Engineer: An arginine in a loop of the target, a gammaproteobacterial thymidylate kinase, hydrogen-bonds to the backbone of our minibinder's last helix.

The target sequence is: MQTRGRFITLEGGEGVGKSTNLGLVCDFLEARGIEVVRTREPGGTPRAEAIRELLLDPTPGEPLSGDAELLLVFAARAQHLELKIRPALERGAWVVCDRFTDATFAYQGGGRGIDAERIAMLETLVQQGLQPDLTLLLDMSVEAAQARVVARGGERDRFERERGEFFAAVRESYLQRARAAPQRFAIVDASRSLDAVGESIEQCLTQRLAAWT

The starting binder is: MSEEEELEEFAEDLREFAKVKSEEGSKKGEEVLKEISEKYKDNEKLREILRQYAKLIRMIDDDD

This is the structural model for those sequences.
């Protein structure tokens, strides 16, 4: 009430149950009387959603360059921060956001190979030091990740192999960021049952609420 | 088929992938993506564009 709200992000690869657990986080906080703004990136405001649509719309024969893609993602983030996230936090509301800059390091960085220093420059420019108070990283176990990476390769299976390598790079980039900021990240083993994942998240939130209040 | 016609058909195929992924989920989207990859198996330029587009779509539009 007298303090700025908390900024919580959910991160993770495909199939880790992010949408379901986003709802669980929001419900947990609302049950405790916290005003929650649920949002997503890229998006969250009319202009940020228009930028999302631009990213999604293919132009025949003209792929987005890596720089254009990166700049558009950060343009949407700048709009989202200024018009939705910062105002909510300033009034004491908590923001629960489906992906944020950690995803840009993971997907554009790890997955697409864009230099992390270029991403960090834009992070500094756009966020001006703002970071999530907590990032819930929904992570698959080593065995599940290894199954994806070691799928049988061959020329006819090249597409599946490249998909596996992409998600392995995304995962490794997320884990590197978590290791560099262990107080901000909470890694949740998404290979467990839905109930076990939910319990882990609720335990994490209980501990964090106690620390922040 | 002219190059322009092929490029327009390819863009329509990419929109179909994104639509199916959004409306029917990542599993169905990946099936469409694999079909597109096979359809253009003899055009490595378009297959590279497909791979880059898929990487972006996976970041934006993920599945529970």
């Amino acid at each position: 009430m007298q303090t700025r709200g908390r900024f919580i992000t959910l991160e993770g690869g495909e199939g880790v149950g992010k949408s379901t657990n986003l709802g669980l986080v929001c419900d947990f906080l609302e049950a405790r009387g916290i005003e929650v703004v649920r949002t997503r990136e890229p998006g969250g405001t009319p202009r940020a959603e228009a930028i999302r649509e631009l990213l999604l719309d293919p132009t025949p024969g003209e792929p987005l360059s890596g720089d254009a893609e990166l700049l558009l993602v950060f343009a949407a983030r700048a709009q989202h921060l200024e018009l939705k996230i910062r105002p909510a936090l300033e009034r004491g509301a908590w923001v629960v956001c489906d992906r944020f800059t950690d995803a840009t390091f993971a997907y554009q960085g790890g997955g697409r190979g864009i230099d992390a220093e270029r991403i960090a420059m834009l992070e500094t420019l756009v966020q001006q030091g703002l970071q999530p108070d907590l990032t819930l990283l929904l992570d698959m176990s080593v065995e599940a990740a290894q199954a994806r990476v070691v799928a049988r390769g061959g020329e006819r299976d090249r597409f599946e192999r490249e998909r596996g390598e992409f998600f392995a790079a995304v995962r490794e980039s997320y884990l590197q960021r978590a290791r560099a900021a262990p107080q901000r990240f909470a890694i949740v083993d998404a290979s467990r049952s839905l109930d076990a994942v939910g319990e882990s998240i609720e335990q994490c939130l209980t501990q964090r609420l106690a620390a922040w209040t | 088929m002219s190059e322009e016609e092929e490029l327009e058909e390819f863009a329509e195929d990419l929109r179909e992938f994104a639509k199916v992924k959004s409306e029917e989920g990542s599993k169905k989207g990946e099936e469409v993506l694999k079909e597109i990859s096979e359809k253009y198996k003899d055009n490595e330029k378009l297959r590279e564009i497909l791979r880059q587009y898929a990487k972006l779509i996976r970041m934006i539009d993920d599945d529970d």

Analyst: That is the target's R99. Every complex here is a computed model, and every outcome a prediction rather than a measurement. Mutated residues are the binder's, and the partners they touch are the target's.

Engineer: The first step is A11G/L14F/M59R/D62N. A11 rests on P60, L14 on P58 and M59 on Y107, while D62 pairs with K18 and R99. What happens?

Analyst: It is predicted to diminish binding sharply. No reliable complex emerges, so blaming a buried arginine or the lost carboxylate would be a guess.

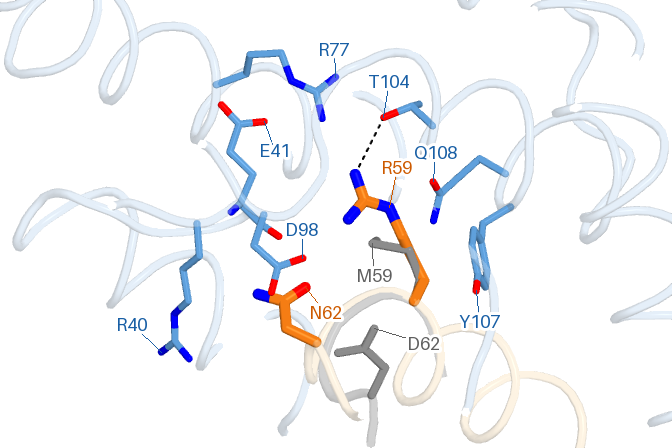
M59R and D62N near target D98 and Y107, with old side chains gray, new ones orange and target residues blue. These views use one predicted model apiece and draw its polar contacts as dashes; the text goes by what most predictions agree on, which may be fewer bonds.

Engineer: And R58I/M59W? R58 lies against R163, F166 and F167, and M59 against Y107.

Analyst: The calculation disfavors it. Tryptophan adds P42, L55 and V73, but isoleucine leaves R163 and F166 and loses a backbone hydrogen bond to R99, which may outweigh that gain.

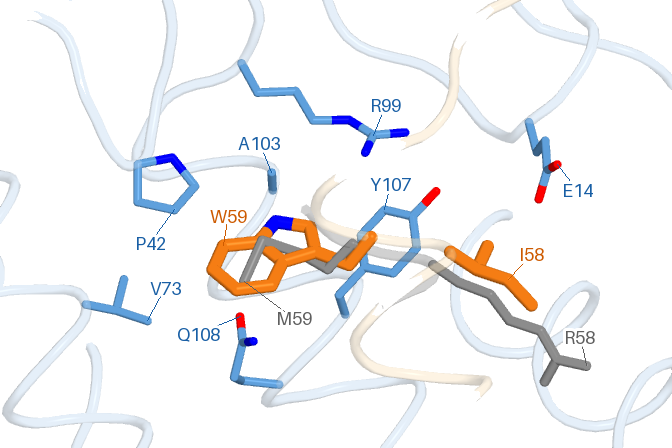
R58I and M59W among target P42, V73, R99 and Y107.

Engineer: What about L14M/Y53H? Both old residues touch P58, and Y53 hydrogen-bonds to the backbone of target L56.

Analyst: Predicted binding hardly moves, probably because both replacements preserve those contacts. The starting design stays.

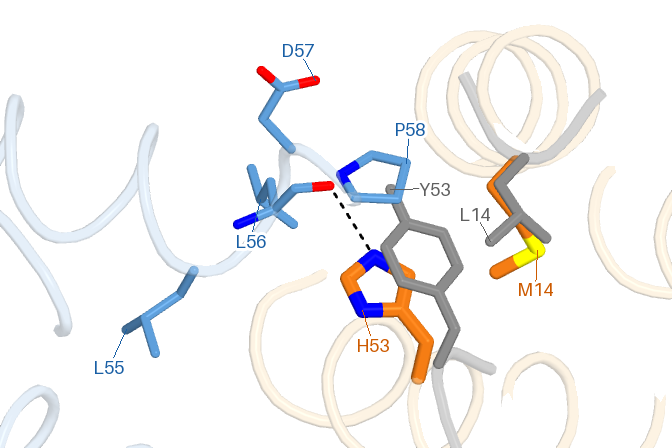
L14M and Y53H beside target L56 and P58.

Engineer: A11R/L50I/Y53W/R58Q changes residues that touch P60, F159, P58 and F166, respectively. How does it fare?

Analyst: It is expected to hurt badly. The binder cannot be placed with confidence, leaving no contacts to explain why.

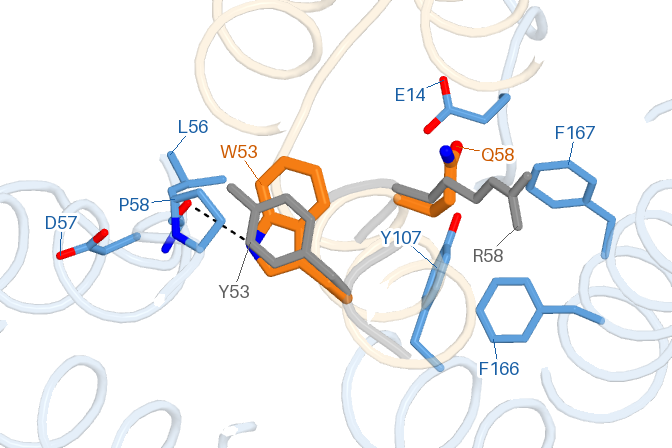
Y53W and R58Q near target P58, F166 and F167.

Engineer: What of S26R/K34R? S26 hydrogen-bonds to E14, and K34 pairs with E160.

Analyst: The calculation is indifferent, so neither is kept. The arginines form salt bridges with those same glutamates, but binder R15 and K21 lose theirs, perhaps cancelling any gain.

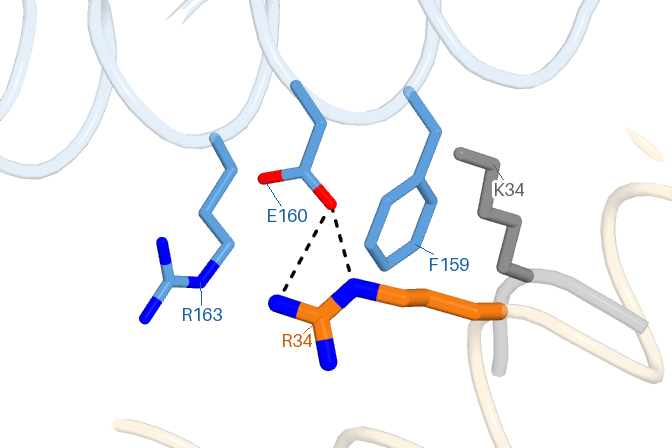
K34R beside target F159, E160 and R163.

Engineer: And L14I/L50E/R51V/I60V? L14 touches P58, L50 touches F159, R51 pairs with E162, and I60 sits among target P42, R52, L55 and L56.

Analyst: Little change is predicted, and the start remains the best design so far. Valine retains most of I60's contacts. Positions 50 and 51 largely let go, suggesting their contacts are dispensable, though binder R47 picks up E162.

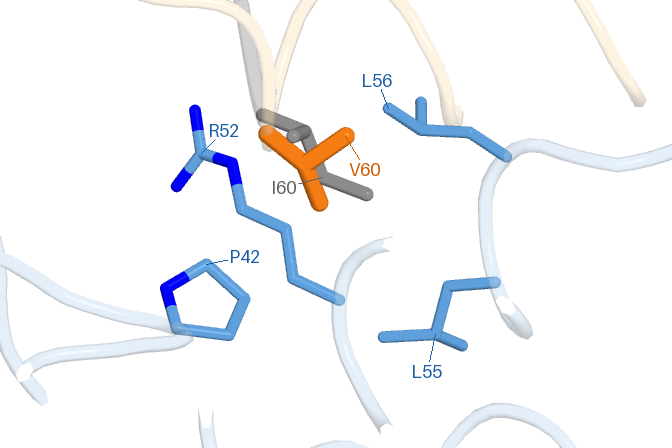
I60V among target P42, R52, L55 and L56.

Engineer: How about R51D/Q52E/Y53M/D62A? The old residues make polar contacts with target E162, R112, L56, and the K18 and R99 pair, respectively.

Analyst: It is strongly disfavored by the calculation. Binder E52 gains a salt bridge to R112, but D51 faces a like charge, M53 loses the hydrogen bond and A62 cannot form salt bridges. Any of these losses could contribute.

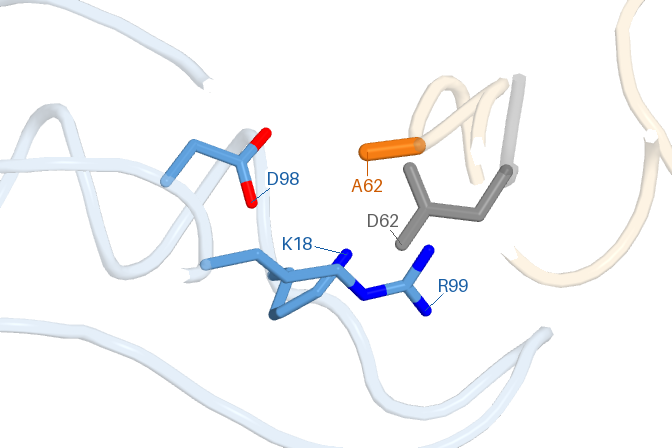
D62A beside target K18, D98 and R99.

Engineer: Take L33W/E44D/M59L/I60W. L33 touches F159, E44 pairs with R158, M59 meets Y107, and I60 nestles by P42.

Analyst: A steep drop in binding is predicted, with no dependable placement. Tryptophan may be too large at binder position 60, but nothing isolates it.

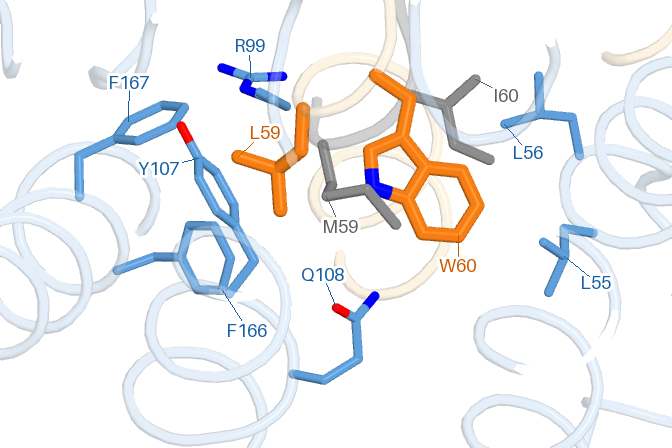
M59L and I60W near target L55, L56 and Y107.

Engineer: And A11R/K21V/R51W/D64E? A11 touches P60, K21 pairs with E14 and R51 with E162, and D64 hydrogen-bonds to the backbone of K18, S19 and T20.

Analyst: This is expected to hurt greatly. Tryptophan spreads over F159 and F166, but valine releases E14 and binder E64 only grazes S19. Glutamate's extra carbon may push its carboxylate away from those backbone groups.

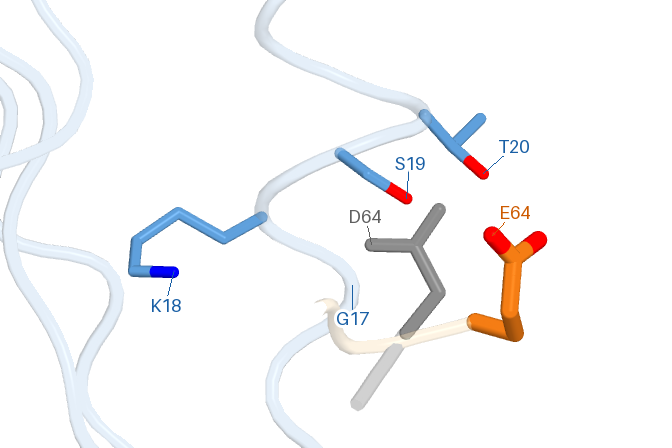
D64E beside target G17, K18, S19 and T20.

Engineer: What does L7F/L14W do? L7 lies on P60 and G61, and L14 on P58.

Analyst: It is predicted to diminish binding. Tryptophan keeps P58, but phenylalanine loses P60 and binder R15 comes off P58. This target loop may accommodate bulky rings poorly.

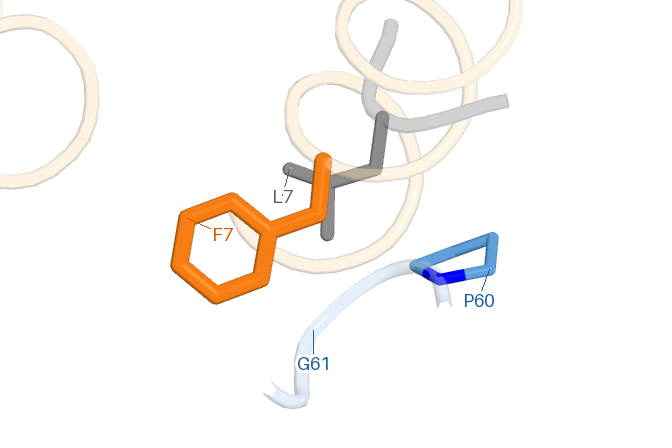
L7F beside target P60 and G61.

Engineer: Next is E30D/M59F. E30 pairs with R163, while M59 touches Y107 and bonds to R99 through its backbone.

Analyst: The calculation favors it, making it the best design so far. Aspartate keeps the salt bridge, and phenylalanine adds P42, V73, A103 and Q108 to methionine's contacts. Filling that largely nonpolar pocket is a plausible reason, though the mutations come together.

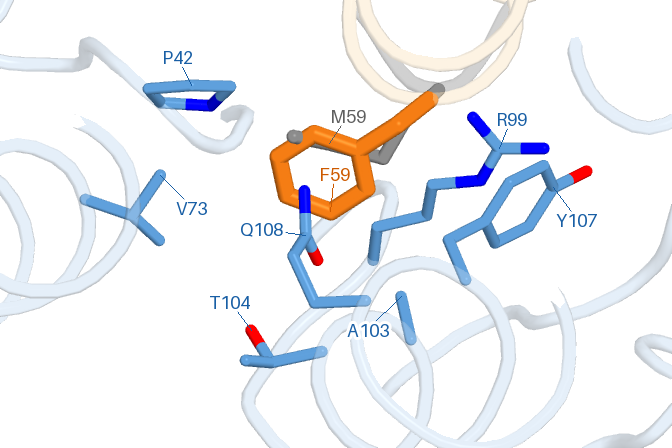
M59F among target P42, V73, A103, Y107 and Q108.

Engineer: On that design, what about Y53H/R58K? Y53 bonds to target L56, and R58 pairs with E14 while lying on R163, F166 and F167.

Analyst: It is expected to hurt severely. Histidine keeps the hydrogen bond and lysine the salt bridge, but arginine's packing disappears. Since Y53H appears in an earlier neutral step, lysine is the likelier cause.

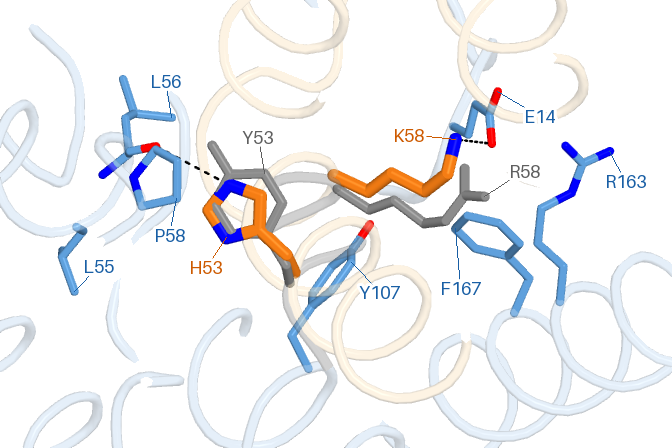
Y53H and R58K near target E14, L56, R163 and F167.

Engineer: And R58Y/D61V? R58 has those same contacts, and D61 only brushes R52.

Analyst: This is predicted to boost binding, and both mutations carry forward. Tyrosine holds R163, F166, F167 and the backbone bond to R99, while valine makes only glancing contact. Keeping the packing without a positive charge beside R163 may be the advantage.

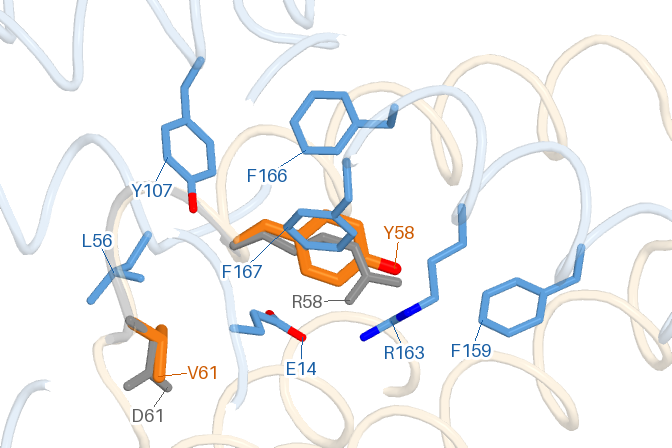
R58Y and D61V near target L56, R163, F166 and F167.

Engineer: Consider L33V/I57M/Y58M/D62N. L33 touches F159, I57 skims target L56, Y58 lies on F166 and F167, and D62 pairs with K18.

Analyst: That is disfavored by the calculation. Valine and both methionines keep or firm up their contacts, but asparagine trades the K18 salt bridge for a hydrogen bond to D98, possibly a poor exchange.

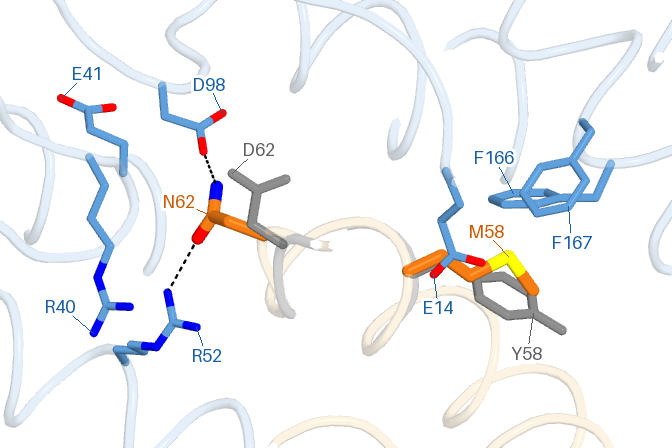
Y58M and D62N near target D98, F166 and F167.

Engineer: What about D30Y/D62S? These aspartates pair with R163 and K18, respectively.

Analyst: Binding is expected to stay about level, and neither is kept. Tyrosine lies against V149, V150, F159 and R163, while serine hydrogen-bonds to K18 and D98. Those contacts may compensate for the lost salt bridges.

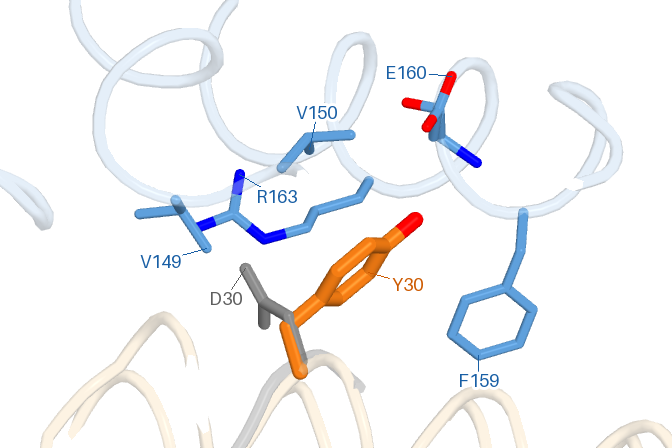
D30Y among target V149, V150, F159 and R163.

Engineer: And S26R/Y53I/Y58F/D64Y? The old residues hydrogen-bond to target E14, L56, R99 and the stretch from K18 to T20, respectively.

Analyst: The calculation heavily disfavors it. Arginine pairs with E14, but the other replacements lose their hydrogen bonds. As with D64E, dislodging the binder's tail may be costly.

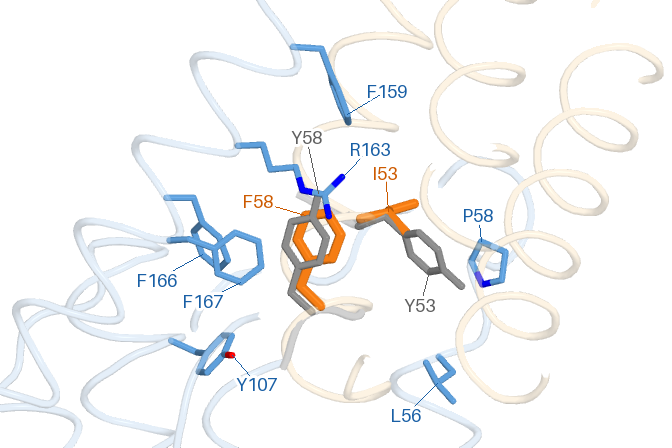
Y53I and Y58F near target L56, P58, F166 and F167.

Engineer: How does K34R/R51K/L56I/I60V fare? K34 pairs with E160 and R51 with E162, binder L56 touches L55 and E69, and I60 sits by P42 and R52.

Analyst: It is expected to help, and all four are kept. Arginine retains E160 and reaches R156, isoleucine adds target L64, and valine preserves I60's contacts, while lysine touches E162 without a salt bridge. K34R and I60V also occur in neutral steps, so L56I's added packing may matter, but nothing isolates it.

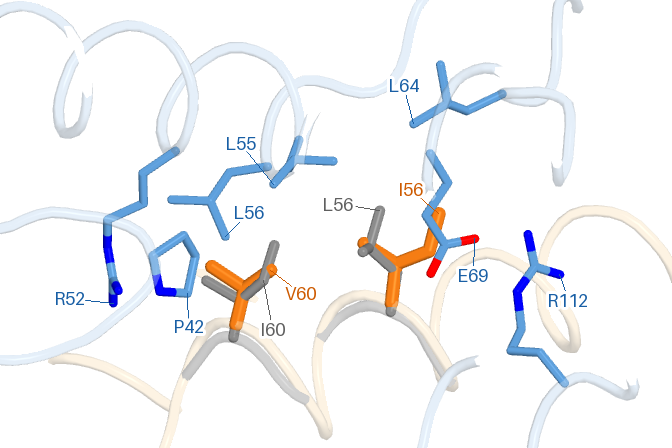
L56I and I60V among target P42, L55, L64 and E69.

Engineer: Which design is best overall?

Analyst: The one carrying E30D/K34R/R51K/L56I/R58Y/M59F/I60V/D61V, predicted to bind far better than the start, with a confidently modelled interface: MSEEEELEEFAEDLREFAKVKSEEGSKKGDEVLREISEKYKDNEKLREILKQYAKIIYFVVDDD

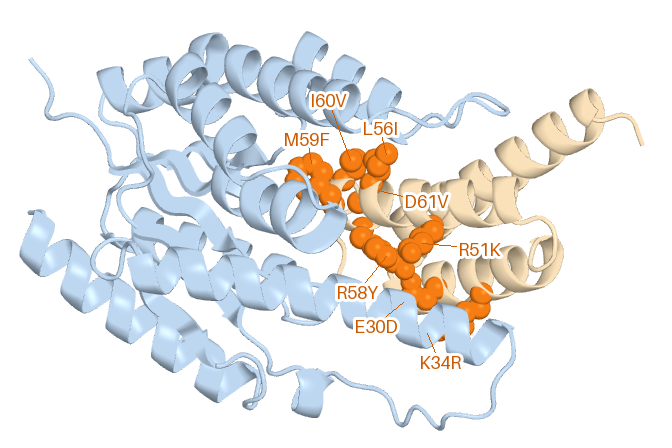
The final complex, with the target pale blue, the binder pale orange and side chains that differ from the start as orange spheres.

Engineer: So what does this target want from a binder?

Analyst: The predictions favor a largely hydrophobic end to the third helix: phenylalanine at 59 in the pocket by V73 and Y107, tyrosine at 58 against F166 and F167, and compact branched side chains at 56 and 60. Polar contacts surround that core. Binder Y53 bonds to the target backbone, D30 and R34 pair with R163 and E160, and D64 meets the backbone of K18 and S19. Position 62 seems to need a side chain that engages K18, such as aspartate or possibly serine.

They disfavor designs that replace D64, add bulky rings at 7 and 14, or put lysine at 58, arginine at 59 or tryptophan at 60. Because every step combines mutations, each of these preferences remains an inference.